The target is a flavodoxin domain-containing protein from Lachnospiraceae, possibly just one domain of it: MKISAGKISAGKAVTSDAGSGIMGAGGEMRMDTIIIYGSCYGTTKIYAEALAERMGLHAVPYDRAGNLGGYQKIIYLGGLYAGSVKGLAKTVRKIDPTACRRFTVITVGLADPEDEKYVRNIRTSAGRQIPETLREKSEFYHLRGGIDYARLNFMHRTLMKLLYDQVKKKPLEDQGAETRAIIETYGKKVDFMDMGRLDDLARRLG

The starting design is a 71-residue minibinder: MDIAELIKQLVRFLLSEDFDNEDEEKIFEKKVKRIAIALQKGIGDDDFEEKFNENMKEIREIIEKLKRERQ

The site combines a largely hydrophobic helical surface (target M155, L159, L162 and L163) with a strand-and-loop patch (target Y81, A82, S84 and K86). Binder helix 1 spans both, with support from helix 2. Replacements always refer to the binder, and residues numbered above 71 are always the target's. All structures here come from modelling, and all binding effects are predicted from them rather than measured.

## Variant 1: I3E+L10P+L14G

In helix 1, I3 rests against target Q166, L10 against L159, and L14 against M155 and H156. The variant scores far below the starting design, and no reliable pose emerges. Proline and glycine probably destabilize the helix while removing hydrophobic contact.

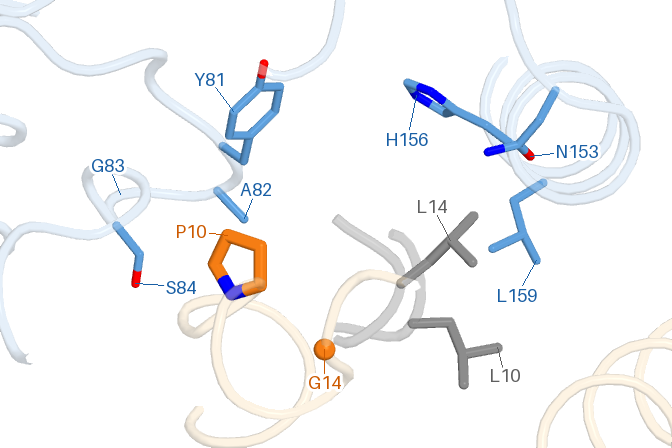
L10P+L14G overlaid on the earlier pose near target Y81, H156 and L159, with old side chains gray, new ones orange and target residues blue. Dashes in these pictures mark polar contacts in a single prediction; only those that persist from model to model count as bonds in the text.

## Variant 2: L10F+E29D

Binder L10 touches target L159, while E29 in helix 2 has no lasting partner. The predicted effect is strongly negative. The binder cannot be placed with confidence, perhaps because a ring is too bulky at position 10.

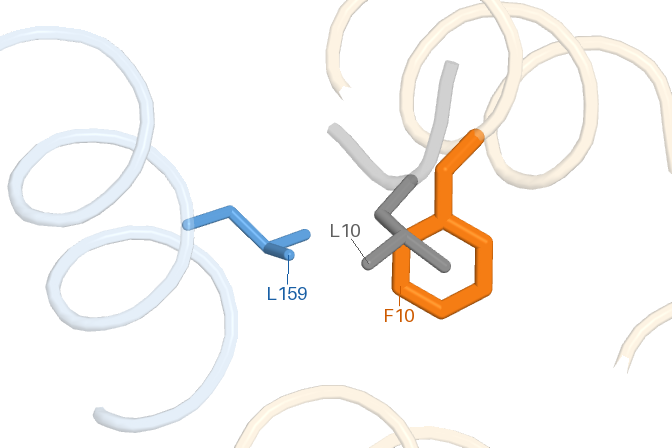
L10F beside target L159.

## Variant 3: I3K+L15F+G44D

Binder I3 meets target Q166, and loop residue G44 has no stable contact. L15 lies against target C40, Y81 and H156 and makes a backbone hydrogen bond to K86. This variant outperforms the start in silico and becomes the running best. K3 and F15 retain their partners, D44 grazes K169, and L14 gains L159. An aromatic ring may fill the space beside Y81 and H156 better, though its contribution is not isolated.

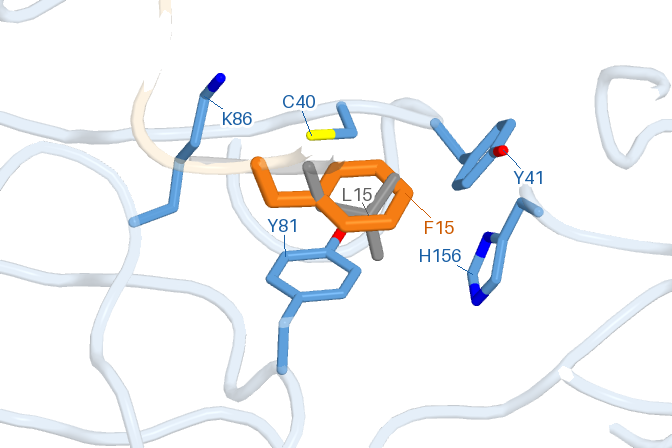
L15F among target C40, Y81, K86 and H156.

## Variant 4: A4Y+Q40F

Binder A4 brushes target L163, Q166 and V167, and Q40 in helix 2 contacts L162. The pair is predicted to be highly deleterious, leaving no dependable pose. Either new ring could crowd the target helix.

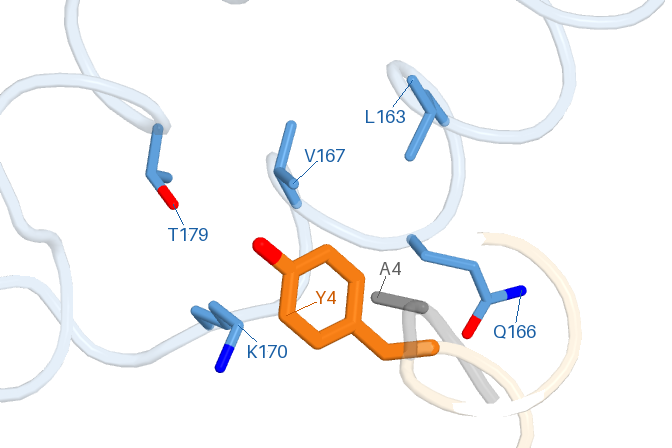
A4Y near target L163, Q166 and V167.

## Variant 5: A4E+R12W

Binder A4 makes only glancing contact, whereas R12 lies on target A82 and S84 and hydrogen-bonds to the A82 backbone. The variant scores below the running best. E4 forms a salt bridge with K170 as binder D2 loses its own, and W12 bonds to S84 instead of A82. The new interactions apparently fail to repay those lost.

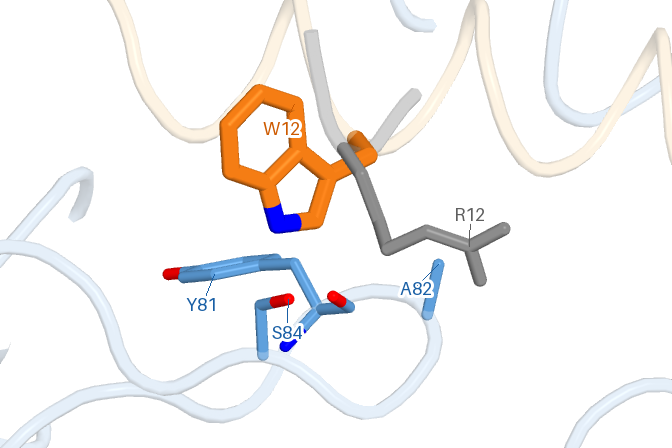
R12W beside target Y81, A82 and S84.

## Variant 6: V11A+D18E+K33S

Binder V11 nestles against target Y81, A82 and L159. D18 hydrogen-bonds to target Y62 and pairs with K86 and K90, while K33 touches F154. The predicted effect is negative. E18 and S33 keep those partners, but A11 hardly reaches A82 and L159, so lost packing at position 11 is the likeliest cause.

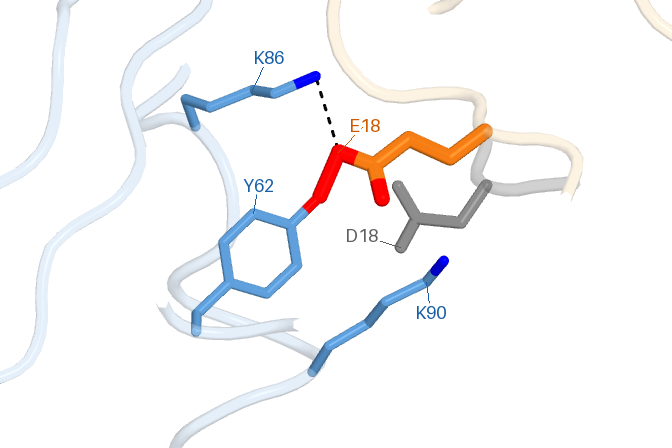
D18E with target Y62, K86 and K90.

## Variant 7: I7E+E29F

Binder I7 sits on target L162 and L163, and E29 now contacts M155. The variant underperforms badly in silico and has no trustworthy pose. Burying a carboxylate against leucines is probably costly, although F29 may also contribute.

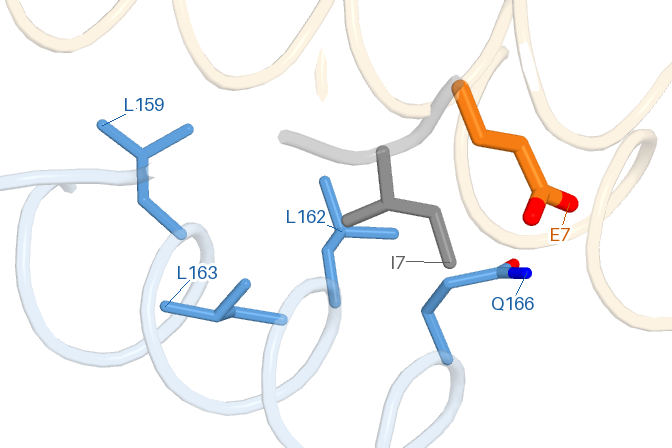
I7E facing target L159, L162 and L163.

## Variant 8: I7Y+D44Q

Binder I7 engages target L162 and L163, while D44 only skims K169. This pair scores far below the running best, with its placement unresolved. Since D44 is peripheral, a poor fit of the larger tyrosine seems the better explanation.

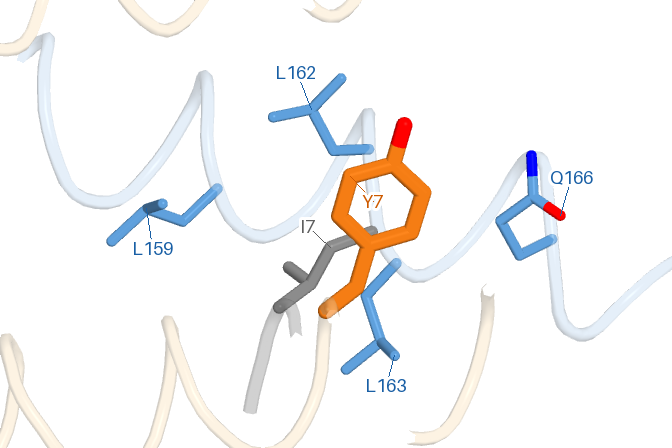
I7Y near target L162, L163 and Q166.

## Variant 9: K3H+A4V+L10R

Binder K3 touches target Q166, A4 makes light contact nearby, and L10 leans on L159. The predicted effect is sharply negative, and no convincing complex results. Arginine plausibly puts charge where a hydrophobic side chain is needed.

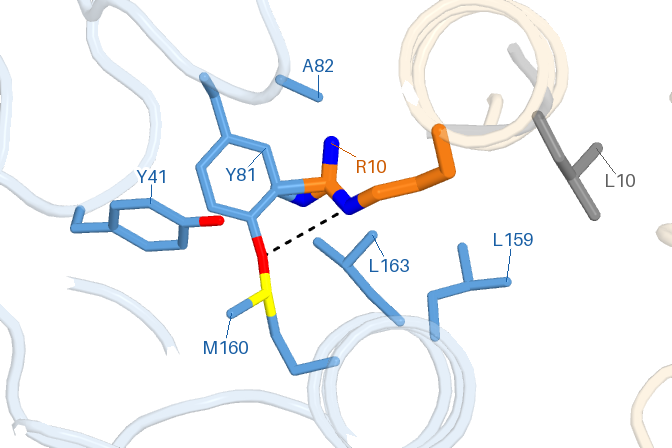
L10R near target Y81, L159 and L163.

## Variant 10: D2L+R12G+E17R

Binder D2 forms a salt bridge with target K170, R12 bonds to the A82 backbone, and loop residue E17 grazes K86. The combination is predicted to be deleterious. The bridge and bond disappear, R17 remains marginal, and F15 loses target C40 and its bond to K86. Removing polar anchors probably loosens helix 1.

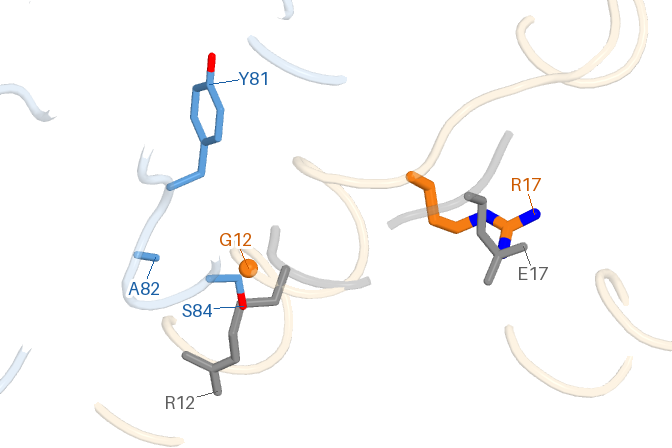
R12G+E17R with target Y81, A82 and S84.

## Variant 11: F15R+E29R+V32P

Binder F15 lies among target C40, Y81 and H156, while binder E29 and V32 touch M155. The variant scores far below the running best and yields no reliable pose. Charge at position 15 or a proline inside helix 2 could each account for this.

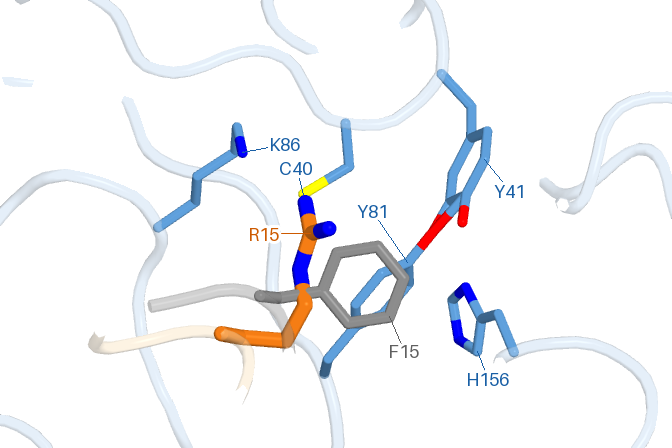
F15R among target C40, Y81 and H156.

## Variant 12: I7W+R12V

Binder I7 covers target L162 and L163, and R12 holds A82 and S84. Replacing both is predicted to be strongly deleterious, with no credible placement. Tryptophan may overfill its space, and valine's side chain cannot hydrogen-bond.

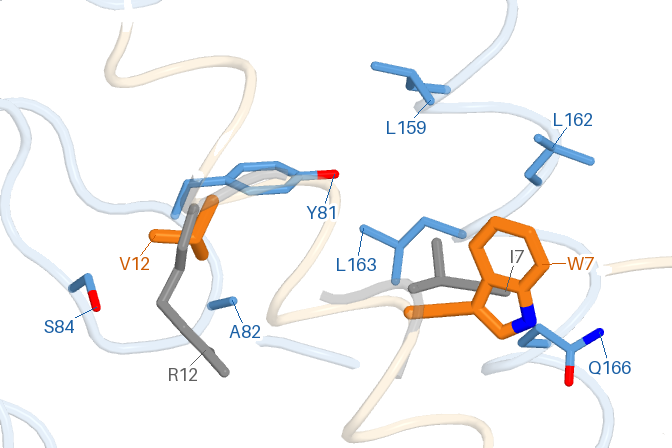
I7W+R12V with target A82, S84, L162 and L163.

## Variant 13: I7T+R12K+E17L

Alongside I7 on the target leucines and R12 on A82 and S84, this variant changes E17, which just reaches K86. It underperforms the running best in silico. T7 keeps both leucines and adds Q166, and L17 gains a backbone bond to K86. However, K12 loses the A82 hydrogen bond and sits near the positively charged R128, which may outweigh those gains.

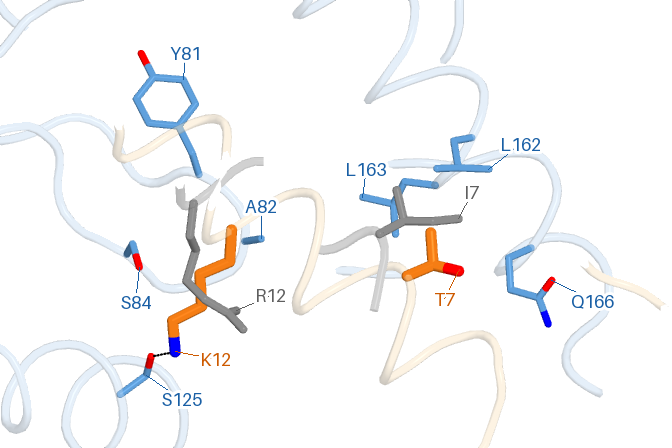
I7T+R12K near target A82, S84, L162 and L163.

## Variant 14: I7T+F15Q

Binder I7 contacts target L162 and L163, and F15 contacts target C40, Y81 and H156. The predicted effect is severely negative, and the pose is uncertain. Because T7 was compatible with a defined pose in variant 13, suspicion falls mainly on the polar glutamine.

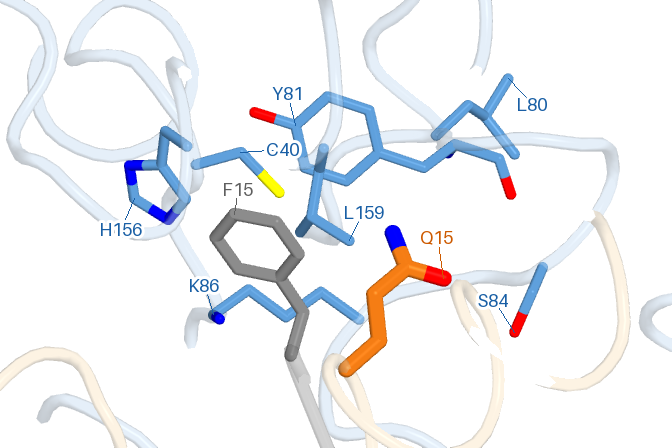
F15Q beside target C40, Y81 and H156.

## Variant 15: R12W+E29M

Binder R12 bonds to the target A82 backbone, and E29 rests on M155. The variant scores below the running best. M29 keeps M155, while W12 lies against Y81 and S84 without a hydrogen bond. Losing the A82 bond is again a plausible cost.

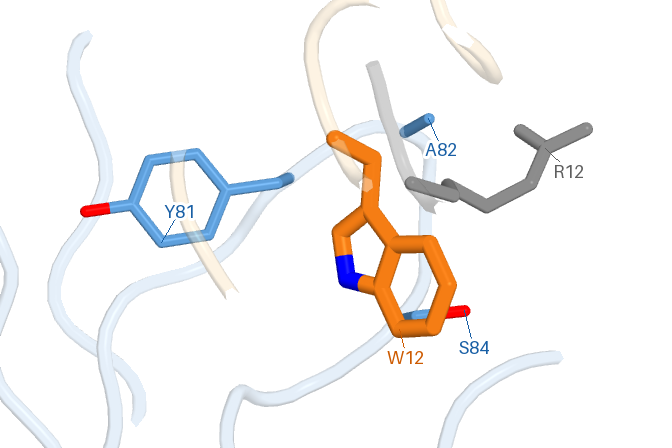
R12W with target Y81, A82 and S84.

## Variant 16: V11I+I43L

Binder V11 touches target Y81, A82 and L159, and loop residue I43 touches Q166. The pair is predicted to be beneficial and is carried forward. I11 keeps the same partners, L43 leaves the interface, and helix 2 gains contacts, V32 with L159 and both A36 and L39 with L162. Isoleucine's extra carbon may improve the central fit, though either replacement could help helix 2 settle.

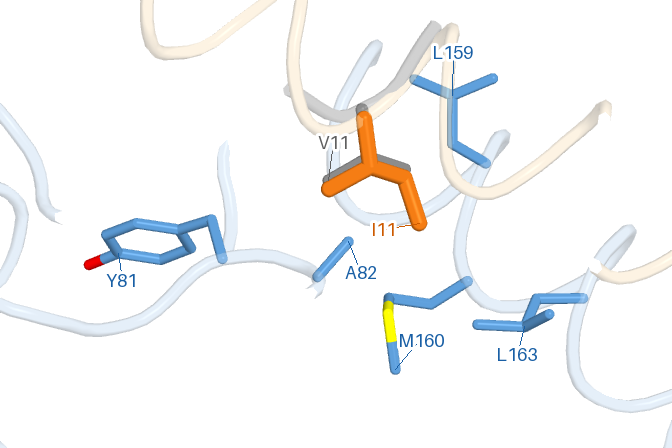
V11I among target Y81, A82 and L159.

## Variant 17: D20K+D23K

Neither binder D20, in a loop, nor D23, in helix 2, contacts the target consistently. Reversing their charges has a negative predicted effect. The lysines find no partner either, so direct contacts do not explain the result. Longer-range electrostatics might be involved.

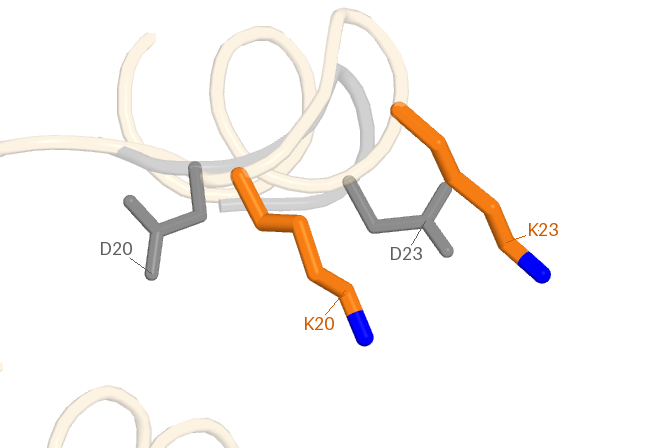
D20K+D23K with the old binder overlaid on the new pose and no target residue near enough to draw.

## Variant 18: A4L+Q40N

Binder A4 only brushes target L163, Q166 and V167, and Q40 by now has no stable contact. The variant scores above the running best and replaces it. L4 settles against Q166 and V167, I11 gains L163, and F15 gains L159, although K8 loses a salt bridge to E178. As N40 stays off the target, leucine extending the hydrophobic face is the likelier cause.

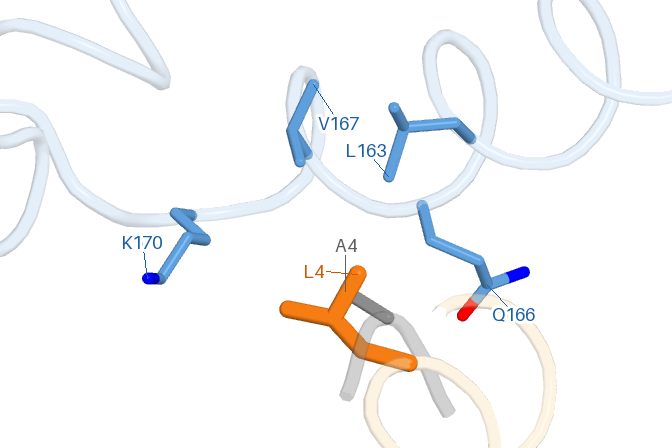
A4L beside target L163, Q166 and V167.

## The resulting design

The overall best carries I3K+A4L+V11I+L15F+Q40N+I43L+G44D and scores far above the start, with a confidently predicted interface: MDKLELIKQLIRFLFSEDFDNEDEEKIFEKKVKRIAIALNKGLDDDDFEEKFNENMKEIREIIEKLKRERQ

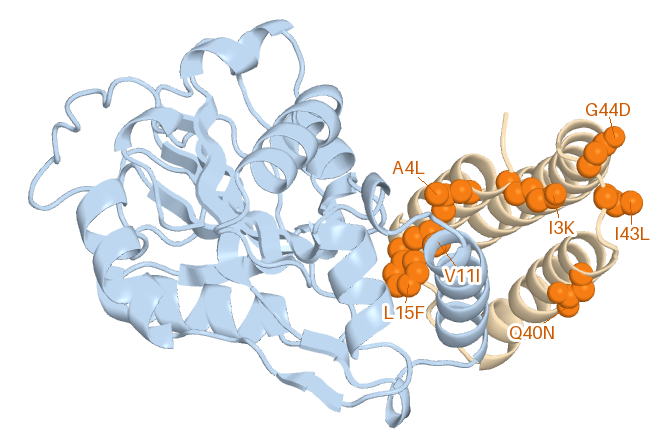
The final complex, with the target pale blue, the binder pale orange and side chains that differ from the start as orange spheres.

## What the target wants

The predictions favor a continuous hydrophobic face on binder helix 1. L4, I7, L10 and L14 follow the target helix from V167 back to M155, I11 bridges that helix and the Y81 and A82 patch, and aromatic F15 lies against Y81, H156 and L159. Medium aliphatic side chains appear to suit positions 4, 7, 10 and 11, with V32, A36 and L39 supporting from helix 2. At the polar edge, the models favor keeping R12 for its bond to the A82 backbone, and the best design retains acidic D18 near target Y62 and K86.

The predictions disfavor large rings at binder positions 4, 7 and 10, charged or polar residues at 7, 10 and 15, a smaller residue at 11, proline or glycine within the helices, and lysines at 20 and 23. Every variant combines replacements, so these position-level preferences remain inferences.